A methionine on one of the target's helices sits amid a leucine, a phenylalanine and several acidic side chains. This is the site on reactive intermediate/imine deaminase from Marinimicrobia bacterium that a 64-residue minibinder faces. No binder here has been made or tested, so all structures and outcomes are predictions.

Target sequence: MKRPLSNKTNIPLGPYSQYICSDNYVFTSGQIGINPSSGKLINNNFDDQLLQILENISKLLEESGSSFNKIIKITIYLTDLSNFNELNSILSMFYENKDFDNLPARSTVQVSRLPKDALIEIDVVAKL

Starting binder: SSEPPTREELLEVERILREAIARGDRALIRQIREQLPDMYRKAEGNSELRAIIKRIHAIIEEYQ

A model of the two together, with the target as the first chain:
Amino acid sequence: MKRPLSNKTNIPLGPYSQYICSDNYVFTSGQIGINPSSGKLINNNFDDQLLQILENISKLLEESGSSFNKIIKITIYLTDLSNFNELNSILSMFYENKDFDNLPARSTVQVSRLPKDALIEIDVVAKL
Amino acid sequence: SSEPPTREELLEVERILREAIARGDRALIRQIREQLPDMYRKAEGNSELRAIIKRIHAIIEEYQ
Repeated sequence: MKRPLSNKTNIPLGPYSQYICSDNYVFTSGQIGINPSSGKLINNNFDDQLLQILENISKLLEESGSSFNKIIKITIYLTDLSNFNELNSILSMFYENKDFDNLPARSTVQVSRLPKDALIEIDVVAKL
Repeated sequence: SSEPPTREELLEVERILREAIARGDRALIRQIREQLPDMYRKAEGNSELRAIIKRIHAIIEEYQ
């Protein structure tokens, strides 16, 4: 299994890998909008946290030998489901510029709280 | 460019998009669509610019 740390500023919060590759799939840990340069949340803005997560996931997938367009499952945790339409708007914009065979299967749920008081957390499963 | 688009530039892109739709210029519409994610990222912290970019995207989605 590959366990590279994608960058020094995206520090794990506990005993887990950023991603694990197994049986032609890559599984990422949950990602929050950590600015890799500062090691802290990018800011308190939903859109910016989401964009930072998508960038961080893309870098993790590329390091693993996958790519964003190979995502087959995306799980999204929000602290406030009122952001659901904003989430869809941004994802729609970014999916249109990727060569997906099929859009990922998706779950979106509200949770009480996320690490570092993030507004959004995402994990993905992608093909290698 | 690394600079965000100006408000005036985005309004011009919107005008160009509406003309491209009117004449069925699918290549230009696709070109505009492909630039939106980068424009959106560059407009970090600017809710007015991001609202205009989202409107441009919605126009393209409705055209399809």

Each trial alters the reference, the best binder so far, which is initially the starting design.

What do Arg50Glu and His57Ser, both in the binder's third helix, do together? Predicted affinity decreases. In the reference, Arg50 forms a salt bridge with target Asp48, and His57 rests against target Ser92 and Met93. The variant cannot be placed reliably, and either charge reversal or lost packing could be responsible.

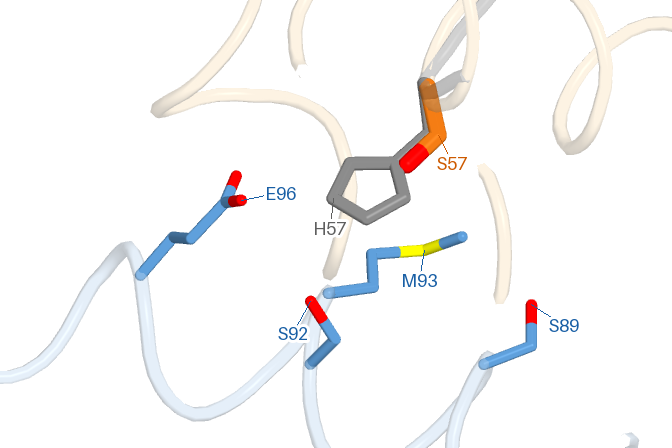
His57Ser, overlaid on the reference pose near target Ser92 and Met93, with the old side chain gray, the new one orange and target residues blue. Throughout, dashed lines are the polar contacts of just the one model drawn; the text counts only contacts that most of the models share.

How does Ile53Asp, in the same helix, fare? It decreases predicted affinity. Ile53 packs against target Met93. The variant's position is uncertain, but a short, charged aspartate is probably a poor partner for that nonpolar side chain.

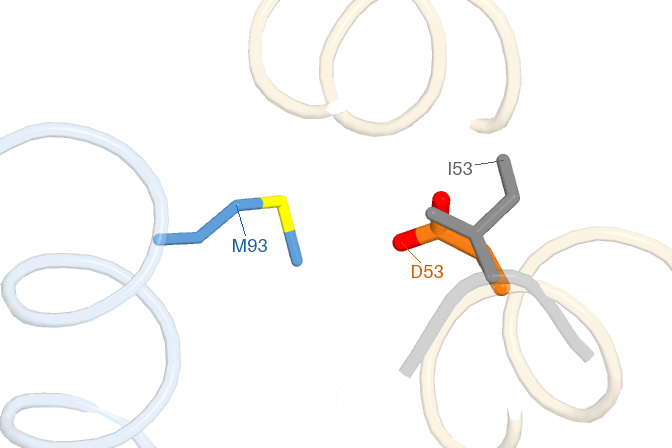
Ile53Asp, overlaid on the reference pose beside target Met93.

What follows from Leu36Glu in the second helix? Predicted affinity stays about level. Leu36 also touches target Met93, so this contact may matter less than that of Ile53. With no dependable model of the complex, the tolerance remains unexplained, and the reference keeps its leucine.

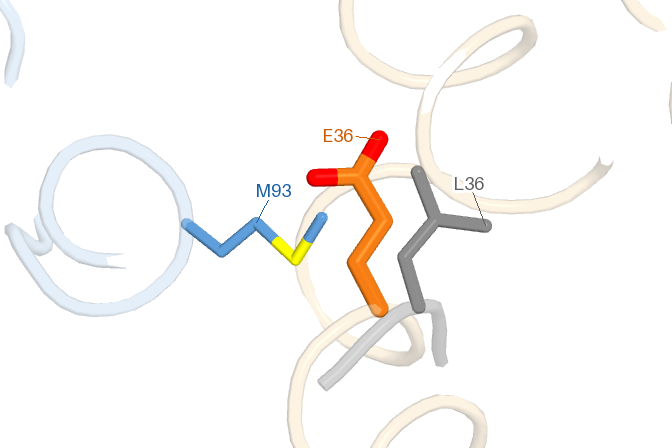
Leu36Glu beside target Met93.

What is the effect of Arg50Asp alone? Predicted affinity decreases. The arginine's salt bridge to target Asp48 is no longer possible. Although the new arrangement is unresolved, a carboxylate here would plausibly be repelled by target Asp47 and Asp48.

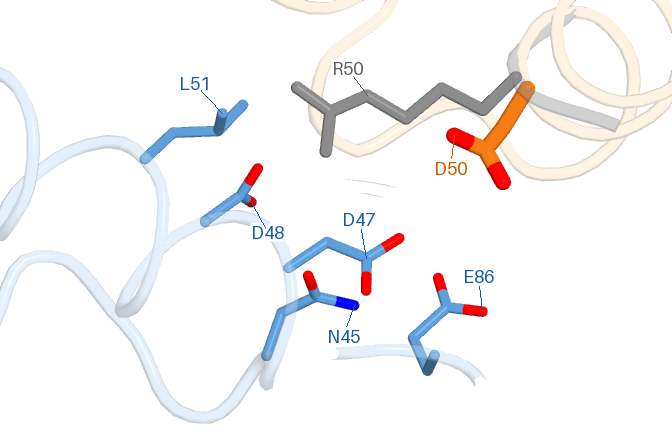
Arg50Asp, overlaid on the reference pose near target Asp47 and Asp48.

What happens with Arg33Ala and Arg41Leu, both in the second helix? Predicted affinity hardly moves. Arg33 lies against target Glu96, while Arg41 only grazes target Leu51 and Phe94. No reliable placement emerges to show whether both substitutions are neutral or they offset each other. Neither is kept from this trial.

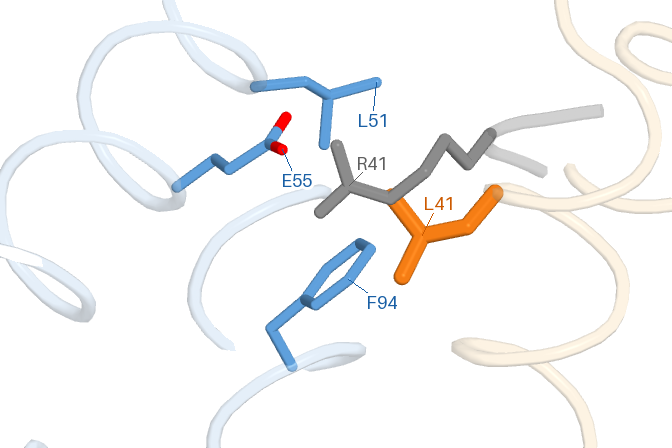
Arg41Leu near target Leu51, Glu55 and Phe94.

How does the binder respond to Arg50Phe? Its predicted affinity decreases. The modelled placement is doubtful, but an aromatic ring cannot replace the salt bridge to target Asp48. Since phenylalanine is neutral, losing the positive charge seems costly even without added repulsion.

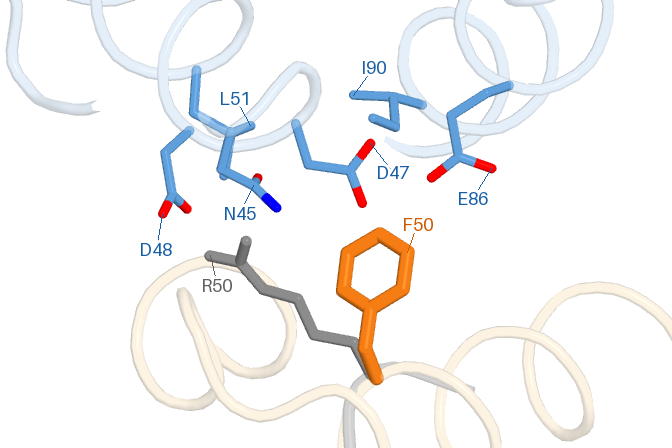
Arg50Phe, overlaid on the reference pose near target Asp47, Asp48 and Leu51.

What comes of pairing Arg41Trp with Glu44Ala, in the loop after the second helix? Predicted affinity is essentially unchanged. Trp41 packs against target Leu51, Glu55 and Phe94, going beyond the arginine's light touch. Ala44 removes a negative charge near target Asp48 but loses most of the packing there. Gains and losses may cancel, and the reference stays.

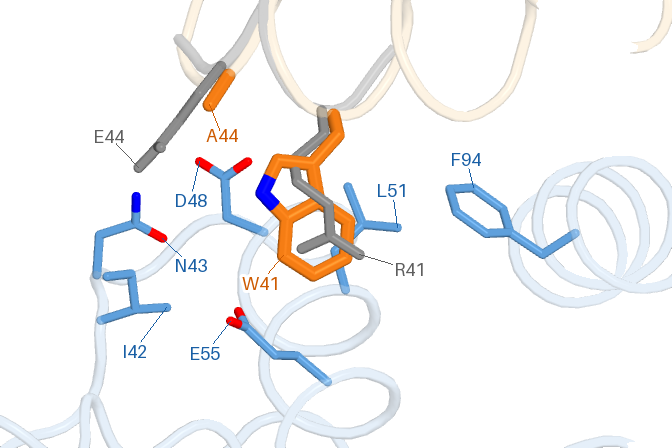
Arg41Trp and Glu44Ala near target Asp48, Leu51, Glu55 and Phe94.

What about Arg33His with Pro37Ser, a turn apart in the second helix? Predicted affinity holds steady. His33 keeps the packing on target Glu96 and adds a hydrogen bond. Ser37 retains the proline's contacts with target Met93 and Phe94 but not Asn97, against which binder Glu34 now packs. This apparently even exchange is not carried forward.

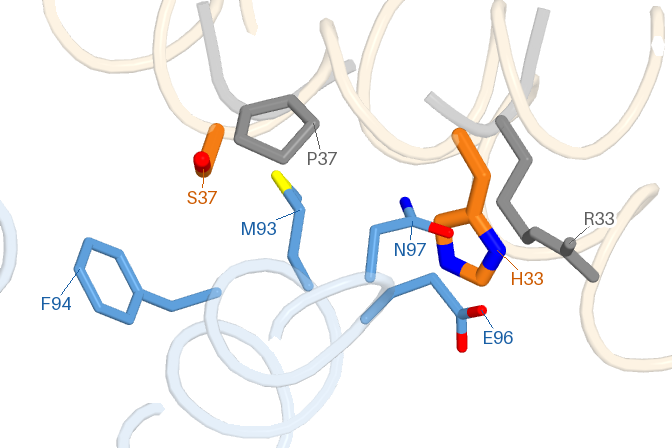
Pro37Ser and Arg33His near target Met93, Phe94, Glu96 and Asn97.

Where do Tyr40Pro and Arg50Ala lead? They bring a decrease in predicted affinity. Tyr40, in the second helix, hydrogen-bonds to target Asp47 and packs against Leu51 and Met93. Proline could distort that helix, and alanine cannot form the salt bridge to target Asp48. The variant's pose is uncertain, and the two effects cannot be separated.

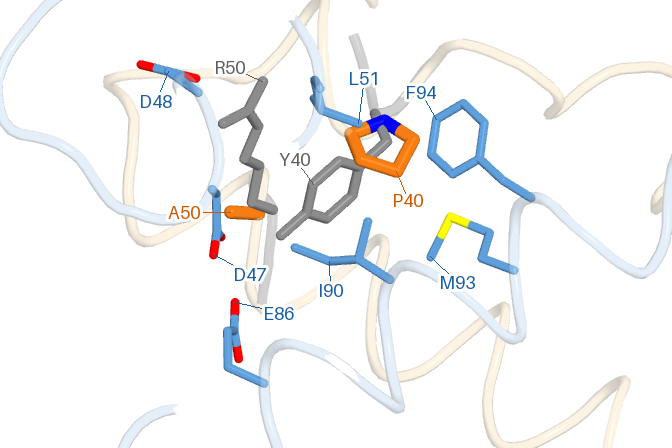
Tyr40Pro and Arg50Ala, overlaid on the reference pose near target Asp47, Asp48, Leu51 and Met93.

What do Pro37Val and Arg41Leu do in combination? Predicted affinity decreases, and the complex is not modelled with confidence. Pro37 normally nestles against target Met93, Phe94 and Asn97, where branched valine may fit poorly. Leu41 already appeared in a neutral pair, which casts suspicion on Val37 without isolating it.

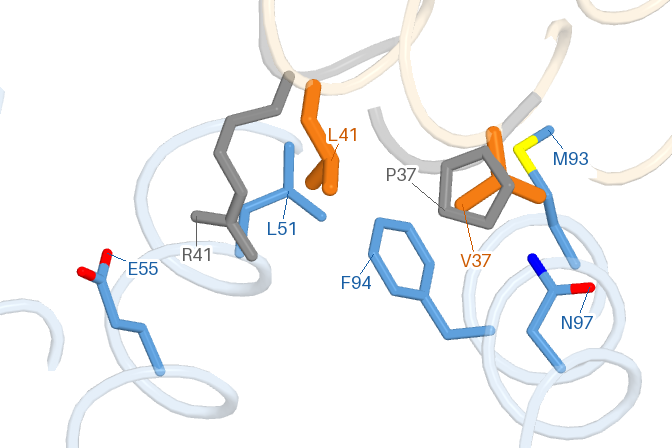
Pro37Val and Arg41Leu, overlaid on the reference pose near target Leu51, Met93, Phe94 and Asn97.

What does Lys54Glu, in the third helix, change? Predicted affinity decreases. Lys54 forms a salt bridge with target Glu86. The variant has no trustworthy placement, but the substitution likely turns that attraction into repulsion.

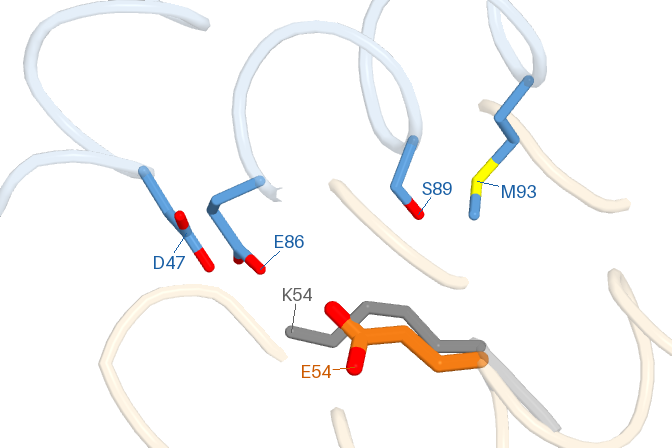
Lys54Glu, overlaid on the reference pose near target Asp47 and Glu86.

How do Glu44Ile and Arg50Lys perform together? Predicted affinity increases, making this the new reference. Where Glu44 put a like charge beside target Asp48, Ile44 packs against target Ile42, Asp48 and Leu51. Lys50 preserves the salt bridge to Asp48 and adds a hydrogen bond to target Asn45. The backbone of binder Gly45 also hydrogen-bonds to Asp48. Trading repulsion for packing plausibly helps, though neither substitution can take sole credit.

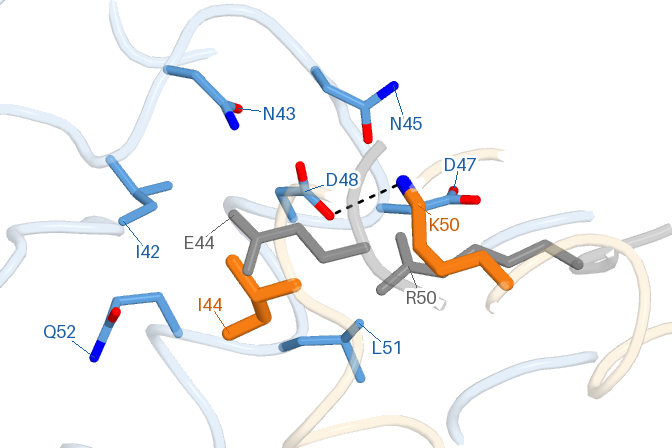
Glu44Ile and Arg50Lys near target Ile42, Asn45, Asp47, Asp48 and Leu51.

What results from Arg33Gln with Tyr40Met? Predicted affinity increases greatly, and both join the reference. Arg33 had only brushed target Glu96 in the preceding reference, whereas Gln33 hydrogen-bonds to it. Met40 keeps the packing on target Leu51 and Met93 but gives up the tyrosine's contact with Ile90 and hydrogen bond to Asp47. Flexible methionine may settle better into this nonpolar patch, but the contacts do not explain so large a gain.

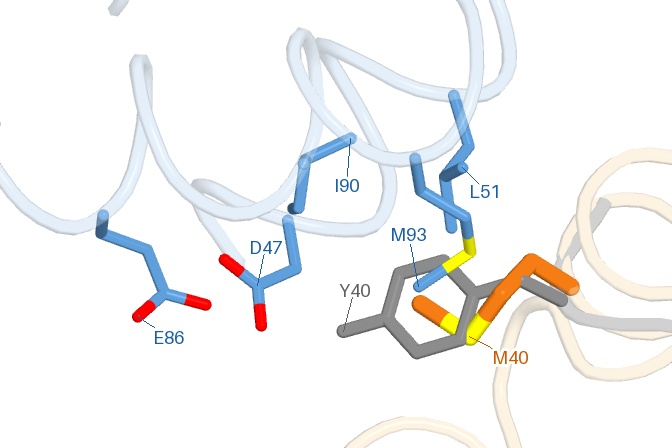
Tyr40Met near target Asp47, Leu51, Ile90 and Met93.

What is the outcome of Gln33Met with Pro37Glu? A decrease in predicted affinity follows. Met33 packs against target Glu96 without the glutamine's hydrogen bond. Glu37 still touches target Phe94 and gains a salt bridge with Lys98, but loses Met93. Elsewhere, binder Met40 reaches target Ile90, while binder Arg41 leaves target Glu55. The new contacts apparently fail to repay those lost.

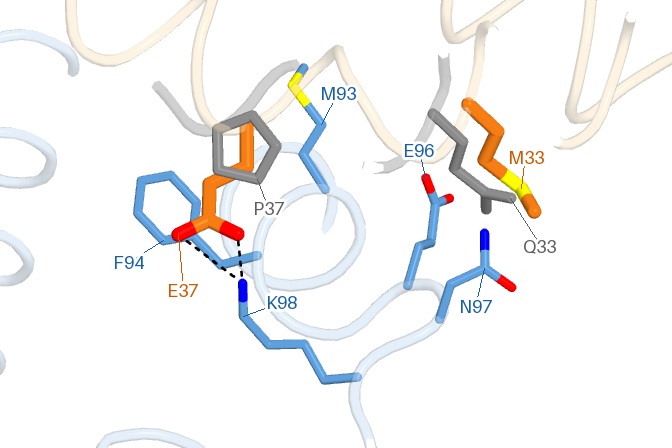
Pro37Glu and Gln33Met near target Met93, Phe94, Glu96 and Lys98.

How does the binder fare with Arg30Tyr, in the second helix, plus Lys50Arg? Predicted affinity decreases sharply. Arg30 has no stable target contact, and Tyr30 just skims target Asn97. Arg50 keeps the lysine's links to target Asn45 and Asp48, adding packing and a salt bridge with Asp47. Binder Glu61 loses its hydrogen bond to target Ser92. These changes hardly account for such a drop, and neither substitution can be singled out.

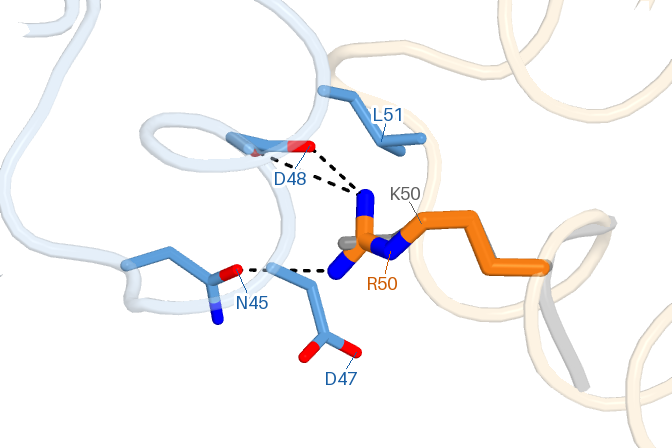
Lys50Arg near target Asn45, Asp47, Asp48 and Leu51.

What does Arg41Leu do by itself? Predicted affinity increases, and the variant becomes the reference. Arg41 lay against target Glu55 and Phe94, and leucine keeps both contacts while adding Leu51. Binder Lys50 gains packing on target Asp47 but loses its hydrogen bond to Asn45, and binder His57 stops packing on target Glu96. Leucine probably suits this nonpolar patch, although its earlier pairings brought no gain, so the benefit may depend on its neighbours.

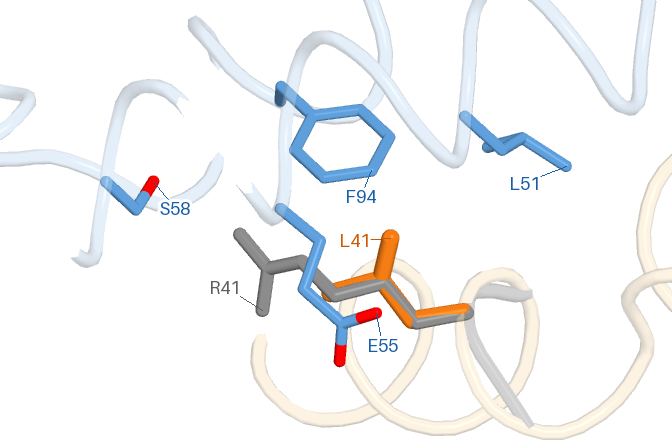
Arg41Leu near target Leu51, Glu55 and Phe94.

This design is the best overall, carrying Arg33Gln, Tyr40Met, Arg41Leu, Glu44Ile and Arg50Lys. Its predicted affinity is far above that of the start, and its interface is modelled with confidence.

Final binder: SSEPPTREELLEVERILREAIARGDRALIRQIQEQLPDMMLKAIGNSELKAIIKRIHAIIEEYQ

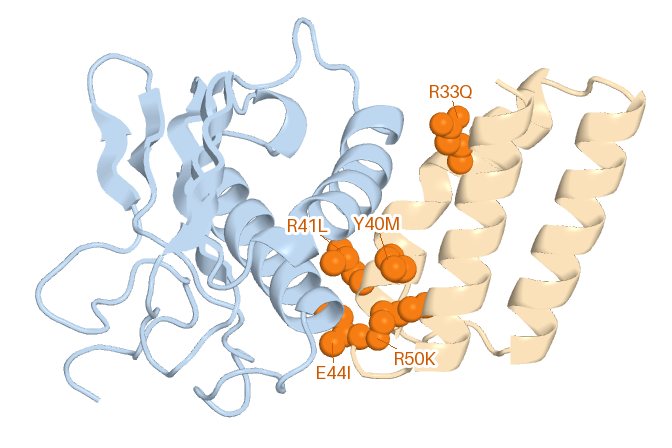
The final complex, with the target pale blue, the binder pale orange and side chains that differ from the start as orange spheres.

The predictions favor nonpolar cover for the target's Leu51, Met93 and Phe94, supplied by binder Pro37, Met40, Leu41, Ile44 and Ile53, with Leu36 and His57 also resting on Met93. They favor positive side chains facing the target's acids, with Lys50 at Asp48 and Lys54 at Asp47 and Glu86. The best design also offers target Glu96 neutral hydrogen-bond donors in Gln33 and His57, though glutamine's contribution is never isolated.

The clearest things to avoid are acids at binder positions 50, 53 and 54, and losing the positive charge at 50. Proline at 40, valine or glutamate at 37, and Tyr30 with Arg50 are also suspect, though each is disfavored only in combination.